Side-chain swaps in an antibody Fv against a putative pterin-4-alpha-carbinolamine dehydratase

The target was a putative pterin-4-alpha-carbinolamine dehydratase from Pseudomonadota.

Target sequence: MSTALSEKTCSACRGGVPSLDTDEAGKLLAEVPEWQLNDDATLLSREFRFDNFRQAMTFAGQVGELAEEQGHHPVITFGWGFCRIETQTRKIHGLHENDFILAAKIDELLN

Starting Fv, with heavy (H:) and light (L:) chains each numbered sequentially: VH: EVTLKESGPALVKPTQTLTLTCTFSGFFFINILDEVGWIRQPPGKALEWLANIYVTEENDYNPSLKNRLTISKDTSKNQVVLTMTNMDPVDTATYYCARGDEDNKWVWGQGTMVTVSS VL: DIQMTQSPSSLSASVGDRVTITCLASEDLHNRLAWYQQKPGKAPKLLIYAASRLDSGVPSRFSGSGSGTDYTLTISSLQPEDFATYYCQQYFNVPLTFGGGTKVEIK

All structures and binding outcomes here were computed predictions, untested by experiment.

1. Relative to the starting design, the mutant with H:glutamate 57 to lysine, H:asparagine 104 to arginine and L:alanine 50 to arginine was predicted to bind far worse. H:Glu57 had rested against target Lys91, H:Asn104 had hydrogen-bonded to target Arg90 and the His93 backbone, and L:Ala50 had touched target Asp40. The mutant could not be placed reliably. New positive charge beside the target's basic loop was a plausible cause, though no swap could be singled out.

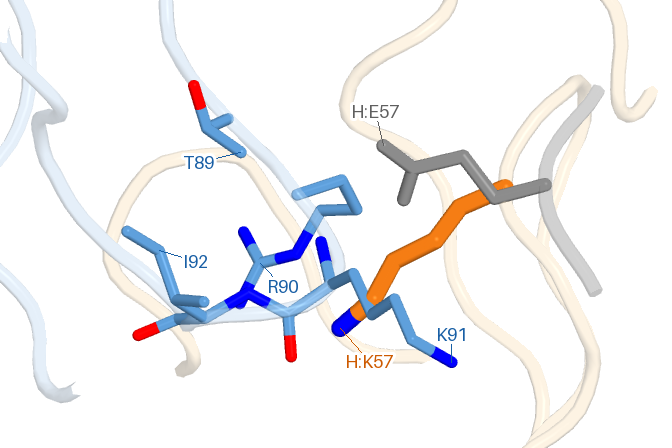
H:glutamate 57 to lysine, overlaid on the earlier pose near target Arg90 and Lys91, with the old side chain gray, the new one orange and target residues blue. The close-ups each come from a single predicted structure, whose polar contacts are dashed; some don't hold up in repeat predictions, and the text doesn't count them.

2. Swapping L:leucine 96 to glycine left predicted binding about flat against the running best, which remained the starting design. This CDR-L3 leucine had only grazed target His93, and glycine made no lasting contact. Contacts from H:Ile32 to target Pro74 and from H:Glu57 to target Lys91 also disappeared, apparently at little cost.

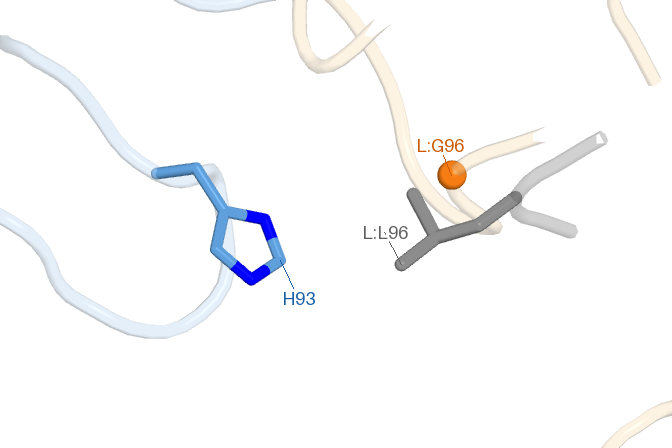
L:leucine 96 to glycine, beside target His93.

3. A mutant combining H:glutamate 35 to alanine, H:asparagine 104 to isoleucine and L:asparagine 93 to arginine was built from the running best and modelled as a far weaker binder. H:Glu35 had formed a salt bridge with target Arg90 and a hydrogen bond with target His93, the same residues H:Asn104 engaged, while L:Asn93 had merely brushed target Gly16. No dependable pose emerged. Alanine and isoleucine side chains cannot make those polar bonds, which may explain the loss.

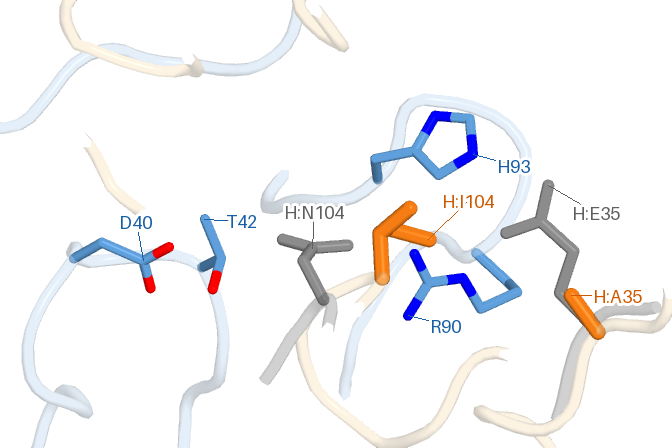
H:asparagine 104 to isoleucine and H:glutamate 35 to alanine, overlaid on the earlier pose near target Arg90 and His93.

4. With H:glutamate 57 to aspartate, H:aspartate 101 to glutamine and L:arginine 32 to methionine, predicted binding went down. Previously, H:Glu57 had leaned on target Lys91, H:Asp101 had made a backbone hydrogen bond to target Arg90, and L:Arg32 had hydrogen-bonded to the backbone of target Leu20. Methionine cannot donate that side-chain bond and aspartate has less reach than glutamate, but the mutant's placement was too uncertain to show what mattered.

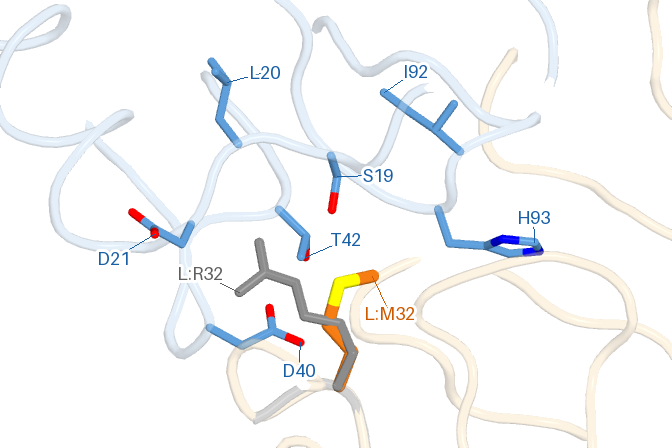
L:arginine 32 to methionine, overlaid on the earlier pose near target Ser19, Leu20 and Asp21.

5. In the mutant with H:aspartate 34 to lysine, H:glutamate 57 to isoleucine and L:arginine 32 to alanine, the computed interaction was greatly weakened. H:Asp34 had sat just within reach of target Arg90, and H:Glu57 against target Lys91. The new contacts could not be established. Stripping acids from around this basic pair, adding a lysine and removing the arginine that held target Leu20 could each have contributed.

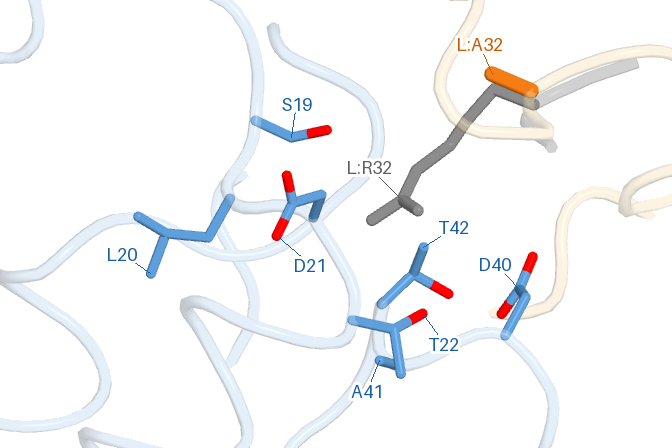
L:arginine 32 to alanine, overlaid on the earlier pose near target Ser19, Leu20 and Asp40.

6. Relative to the running best, H:aspartate 60 to threonine with H:asparagine 104 to arginine was expected to bind far worse. H:Asp60 in CDR-H2 had formed a salt bridge with target Lys91, which neutral threonine cannot supply. In CDR-H3, a long cation replaced the small amide that had bonded to target Arg90. Lost attraction and added repulsion seemed likely, although there was no trustworthy pose to check. The starting design was still the running best.

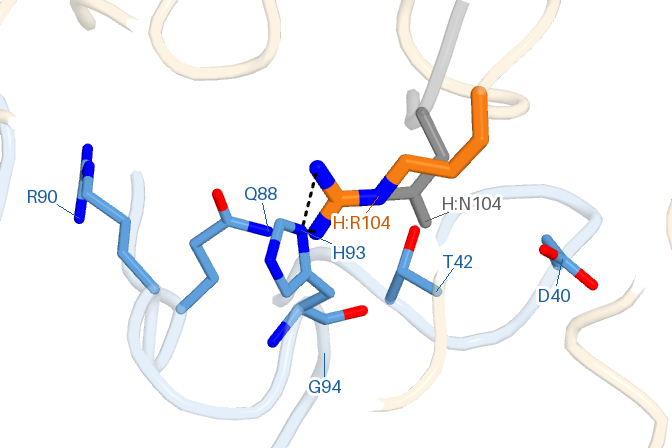
H:asparagine 104 to arginine, near target Gln88, Arg90 and His93.

7. Swapping H:threonine 56 to glutamate, H:aspartate 103 to phenylalanine and L:asparagine 93 to arginine sent predicted binding up against the running best. H:Thr56 had lacked a stable partner, whereas the longer glutamate lay against target His73 and hydrogen-bonded to it. H:Phe103 gave up a hydrogen bond to target Asn38 and only skimmed that residue and Leu43, while H:Glu102 lost its contact with target Leu43. L:Arg93, like the asparagine, scarcely reached target Gly16. The new histidine contact was the most visible gain, but its effect was not isolated. All three swaps were carried forward.

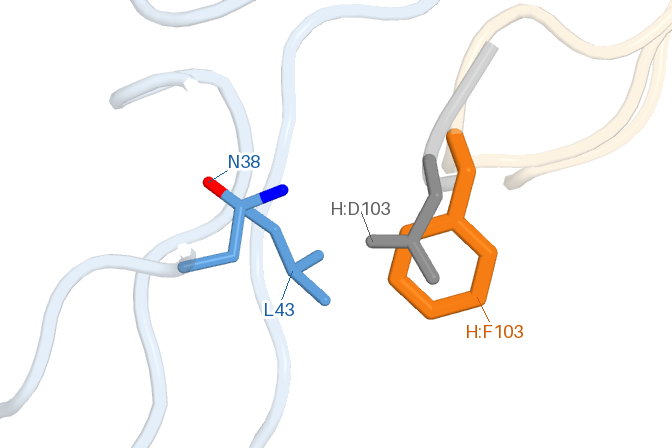
H:aspartate 103 to phenylalanine, beside target Asn38 and Leu43.

8. Built from the new running best, the mutant with H:aspartate 101 to glycine and L:alanine 50 to glutamate was predicted to be much the weaker binder. H:Gly101 kept the backbone hydrogen bond to target Arg90, but L:Glu50 pressed a negative charge against target Asp40. L:Arg32 also lost its hydrogen bonds to target Ser19 and Leu20, and L:Arg53 its packing against target Asp39. Repulsion may have unsettled the light chain, and glycine may have loosened CDR-H3. Neither swap was kept.

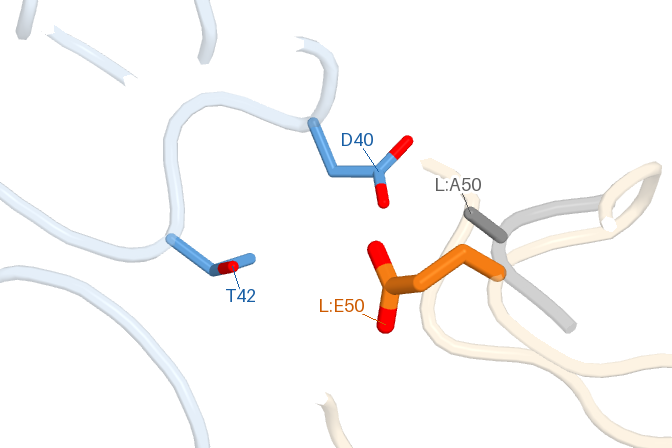
L:alanine 50 to glutamate, beside target Asp40 and Thr42.

9. With H:glutamate 102 to lysine and L:histidine 30 to asparagine, modelled binding went up. H:Lys102 retained the backbone hydrogen bond to target Gln88 and added a salt bridge with target Glu86, where the starting design had set acid beside acid. L:Asn30 rested against target Asp21 as the histidine had, and H:Glu35 lost some packing against target Arg90. The charge reversal was the likelier source of the gain, though it was not tested alone. Both swaps entered the running best.

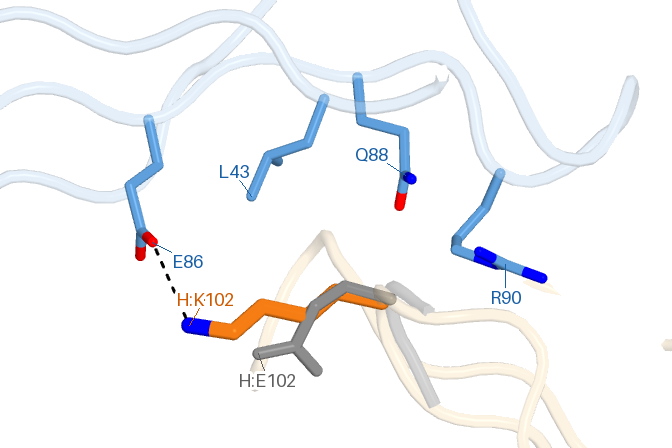
H:glutamate 102 to lysine, near target Leu43, Glu86 and Gln88.

10. In the mutant with H:phenylalanine 103 to asparagine, L:arginine 32 to lysine and L:phenylalanine 92 to tyrosine, the predicted interaction was weakened. H:Asn103 made only glancing contacts with target Asn38 and Asp40, and L:Tyr92 kept the ring against target Pro18. L:Lys32 settled against target Thr42, without the arginine's hydrogen bonds to target Ser19 and Leu20. This suggested that charge alone could not replace arginine's branched hydrogen-bonding group, although the other swaps may have shared the cost. None was kept.

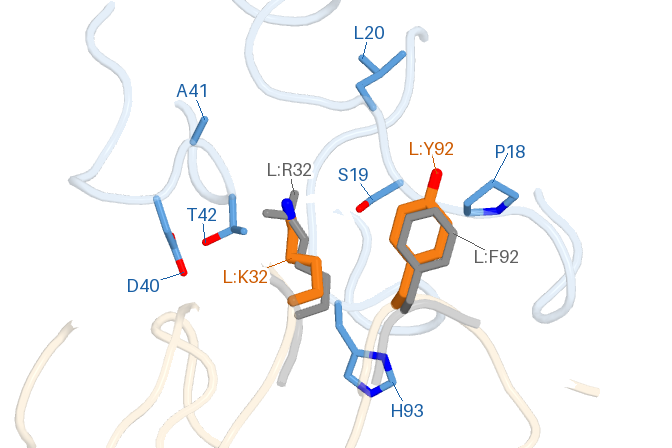
L:arginine 32 to lysine and L:phenylalanine 92 to tyrosine, near target Pro18, Ser19, Leu20 and Thr42.

11. Relative to the running best, H:asparagine 59 to methionine was predicted to bind about the same. The asparagine had hardly met target Lys91, and methionine found no steady partner. Its CDR-H2 neighbors rearranged around that lysine: H:Glu57 lost its packing and H:Asp60 its salt bridge, while H:Glu58 traded a backbone hydrogen bond for a salt bridge. One acid apparently stood in for another, and the swap was not adopted.

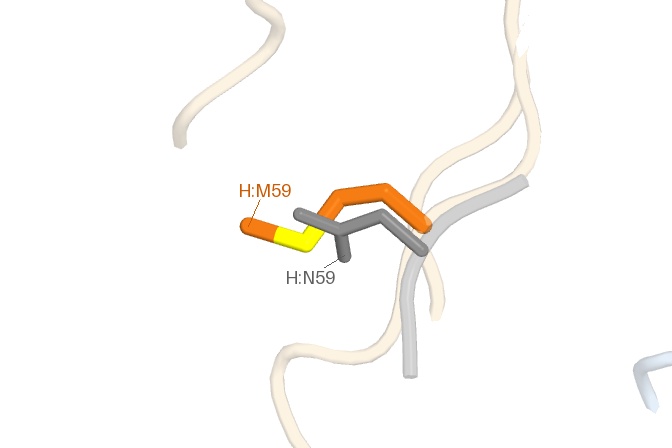
H:asparagine 59 to methionine, with no target residue near enough to draw.

12. Swapping L:tyrosine 91 to arginine brought computed binding down against the running best. The CDR-L3 tyrosine had lain against target His93, which the arginine only brushed. H:Leu33 gained a backbone hydrogen bond to target Arg90, and H:Lys102 a contact with target Leu43, but these did not compensate. A flexible cation probably suited this edge of the basic loop less well than a neutral ring, and tyrosine stayed.

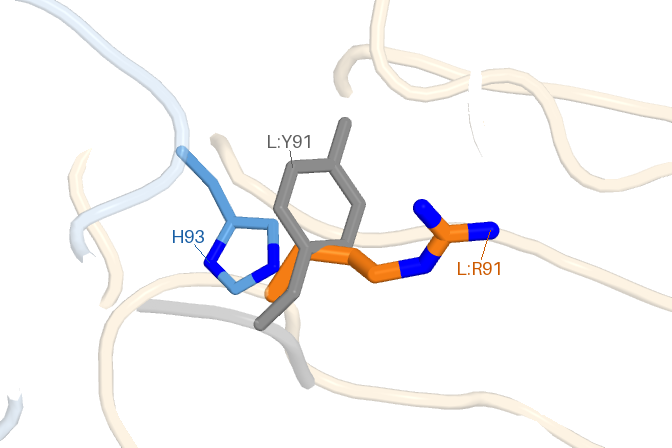
L:tyrosine 91 to arginine, beside target His93.

13. A mutant with H:aspartate 60 to tyrosine and L:arginine 32 to leucine was made from the running best and predicted to be a far weaker binder. The swaps removed the acid paired with target Lys91 and the hydrogen-bond donor to target Ser19 and Leu20. No reliable binding arrangement was found, perhaps because polar anchors on both chains went at once. The running best was unchanged.

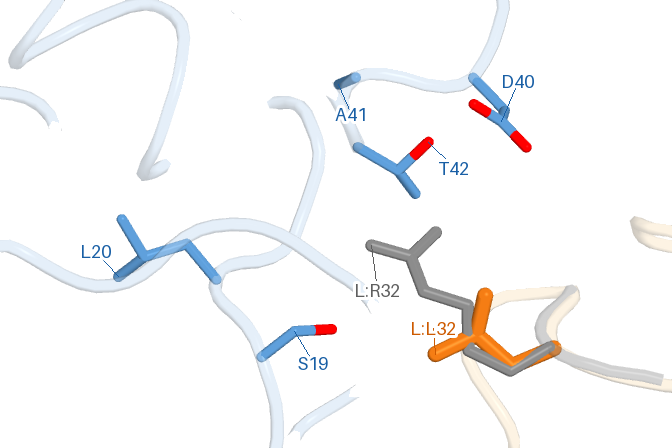
L:arginine 32 to leucine, overlaid on the earlier pose near target Ser19, Leu20 and Thr42.

14. With H:lysine 102 to glutamate and H:phenylalanine 103 to asparagine, expected binding went down. H:Glu102 held the backbone bond to target Gln88 but lost the salt bridge to target Glu86. That loss came despite gains elsewhere: H:Asn103 hydrogen-bonded to target Asn38, H:Glu35 packed against target Arg90 and His93, and L:Arg53 paired with target Asp40. The result fitted a preference for lysine here, though H:Asn103 had also appeared in an earlier mutant with weaker predicted binding. Both swaps were dropped.

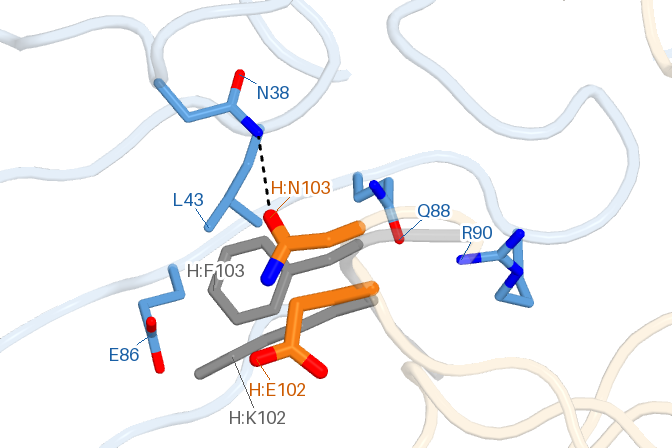
H:lysine 102 to glutamate and H:phenylalanine 103 to asparagine, near target Asn38, Glu86 and Gln88.

15. In the H:aspartate 34 to glutamate mutant, the modelled interaction was strengthened. Either acid only grazed target Arg90, so direct contact did not explain the gain. Elsewhere, H:Leu33 and H:Lys102 gained packing against target Glu86, while L:Tyr91 lost its packing against target His93. The extra methylene may have adjusted how CDR-H1 and its neighbors sat. The swap joined the running best.

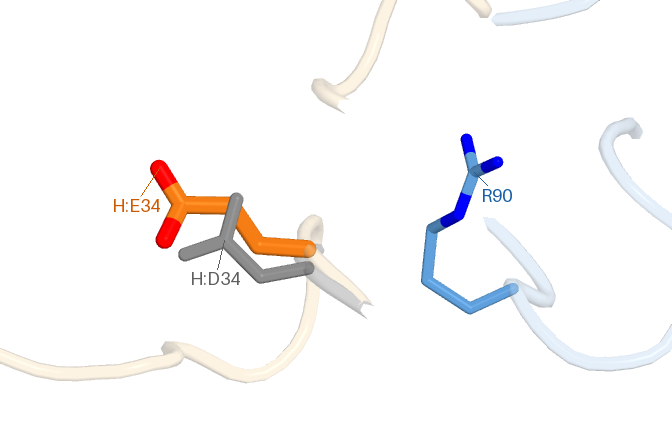
H:aspartate 34 to glutamate, beside target Arg90.

16. Relative to the running best, H:isoleucine 32 to proline was expected to bind about equally well. Proline kept the contacts with target His73 and Pro74 and also reached Val75. H:Asn31 met target Val75 too, and H:Glu56 gained a hydrogen bond to the target His73 backbone. These additions brought no clear predicted benefit, so isoleucine stayed.

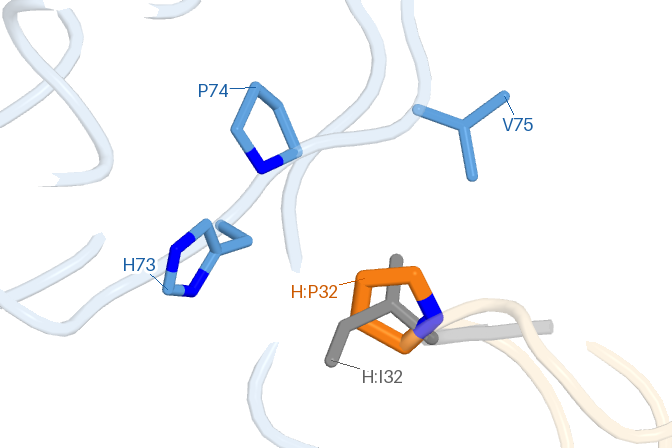
H:isoleucine 32 to proline, beside target His73, Pro74 and Val75.

The overall best was mutant 15, which carried H:Glu34, H:Glu56, H:Lys102, H:Phe103, L:Asn30 and L:Arg93. It was predicted to bind far better than the starting design, and its interface was modelled with confidence.

Final sequence: VH: EVTLKESGPALVKPTQTLTLTCTFSGFFFINILEEVGWIRQPPGKALEWLANIYVEEENDYNPSLKNRLTISKDTSKNQVVLTMTNMDPVDTATYYCARGDKFNKWVWGQGTMVTVSS VL: DIQMTQSPSSLSASVGDRVTITCLASEDLNNRLAWYQQKPGKAPKLLIYAASRLDSGVPSRFSGSGSGTDYTLTISSLQPEDFATYYCQQYFRVPLTFGGGTKVEIK

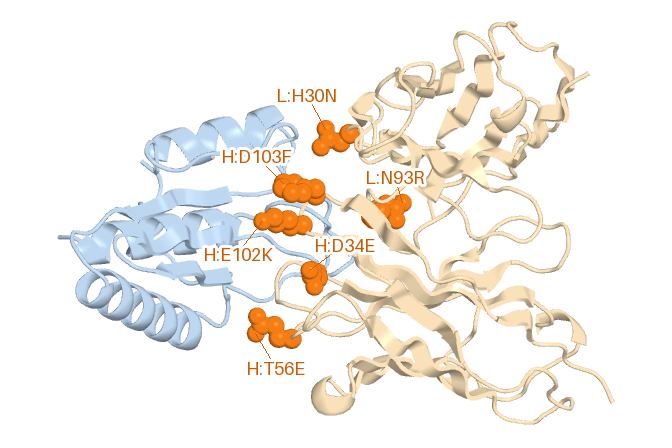
The whole final complex, with the target pale blue, the binder pale orange and side chains that differ from the start as orange spheres.

The predictions favored an acidic and polar surround for the target's loop at Arg90, Lys91 and His93. H:Glu35 and H:Asp60 supplied salt bridges, H:Asn104 hydrogen bonds, and H:Tyr54 an aromatic surface. At the margin, H:Glu34 was preferred to aspartate, the only gain traced to a single swap. Opposite the target's acids, the favored charge reversed, with H:Lys102 facing Glu86 and L:Arg53 facing Asp39, while small, neutral L:Ala50 sat against Asp40.

The favored design also used long polar side chains, H:Glu56 to reach target His73 and L:Arg32 to bond with target Ser19 and Leu20. Nonpolar packing came from H:Ile32 and H:Leu33 along target His73 to Val75, and from L:Phe92 on target Pro18. Proline at H:32, methionine at H:59 and glycine at L:96 were tolerated without clear benefit.

The predictions argued against new positive charge near the target's basic loop, including arginine at L:91, and against acids facing target Asp40 or Glu86. Every mutant that replaced H:Glu35, H:Glu57, H:Asp60, H:Asp101, H:Asn104 or L:Arg32 had weaker predicted binding, although always alongside other swaps, so the cost of each alone remained uncertain.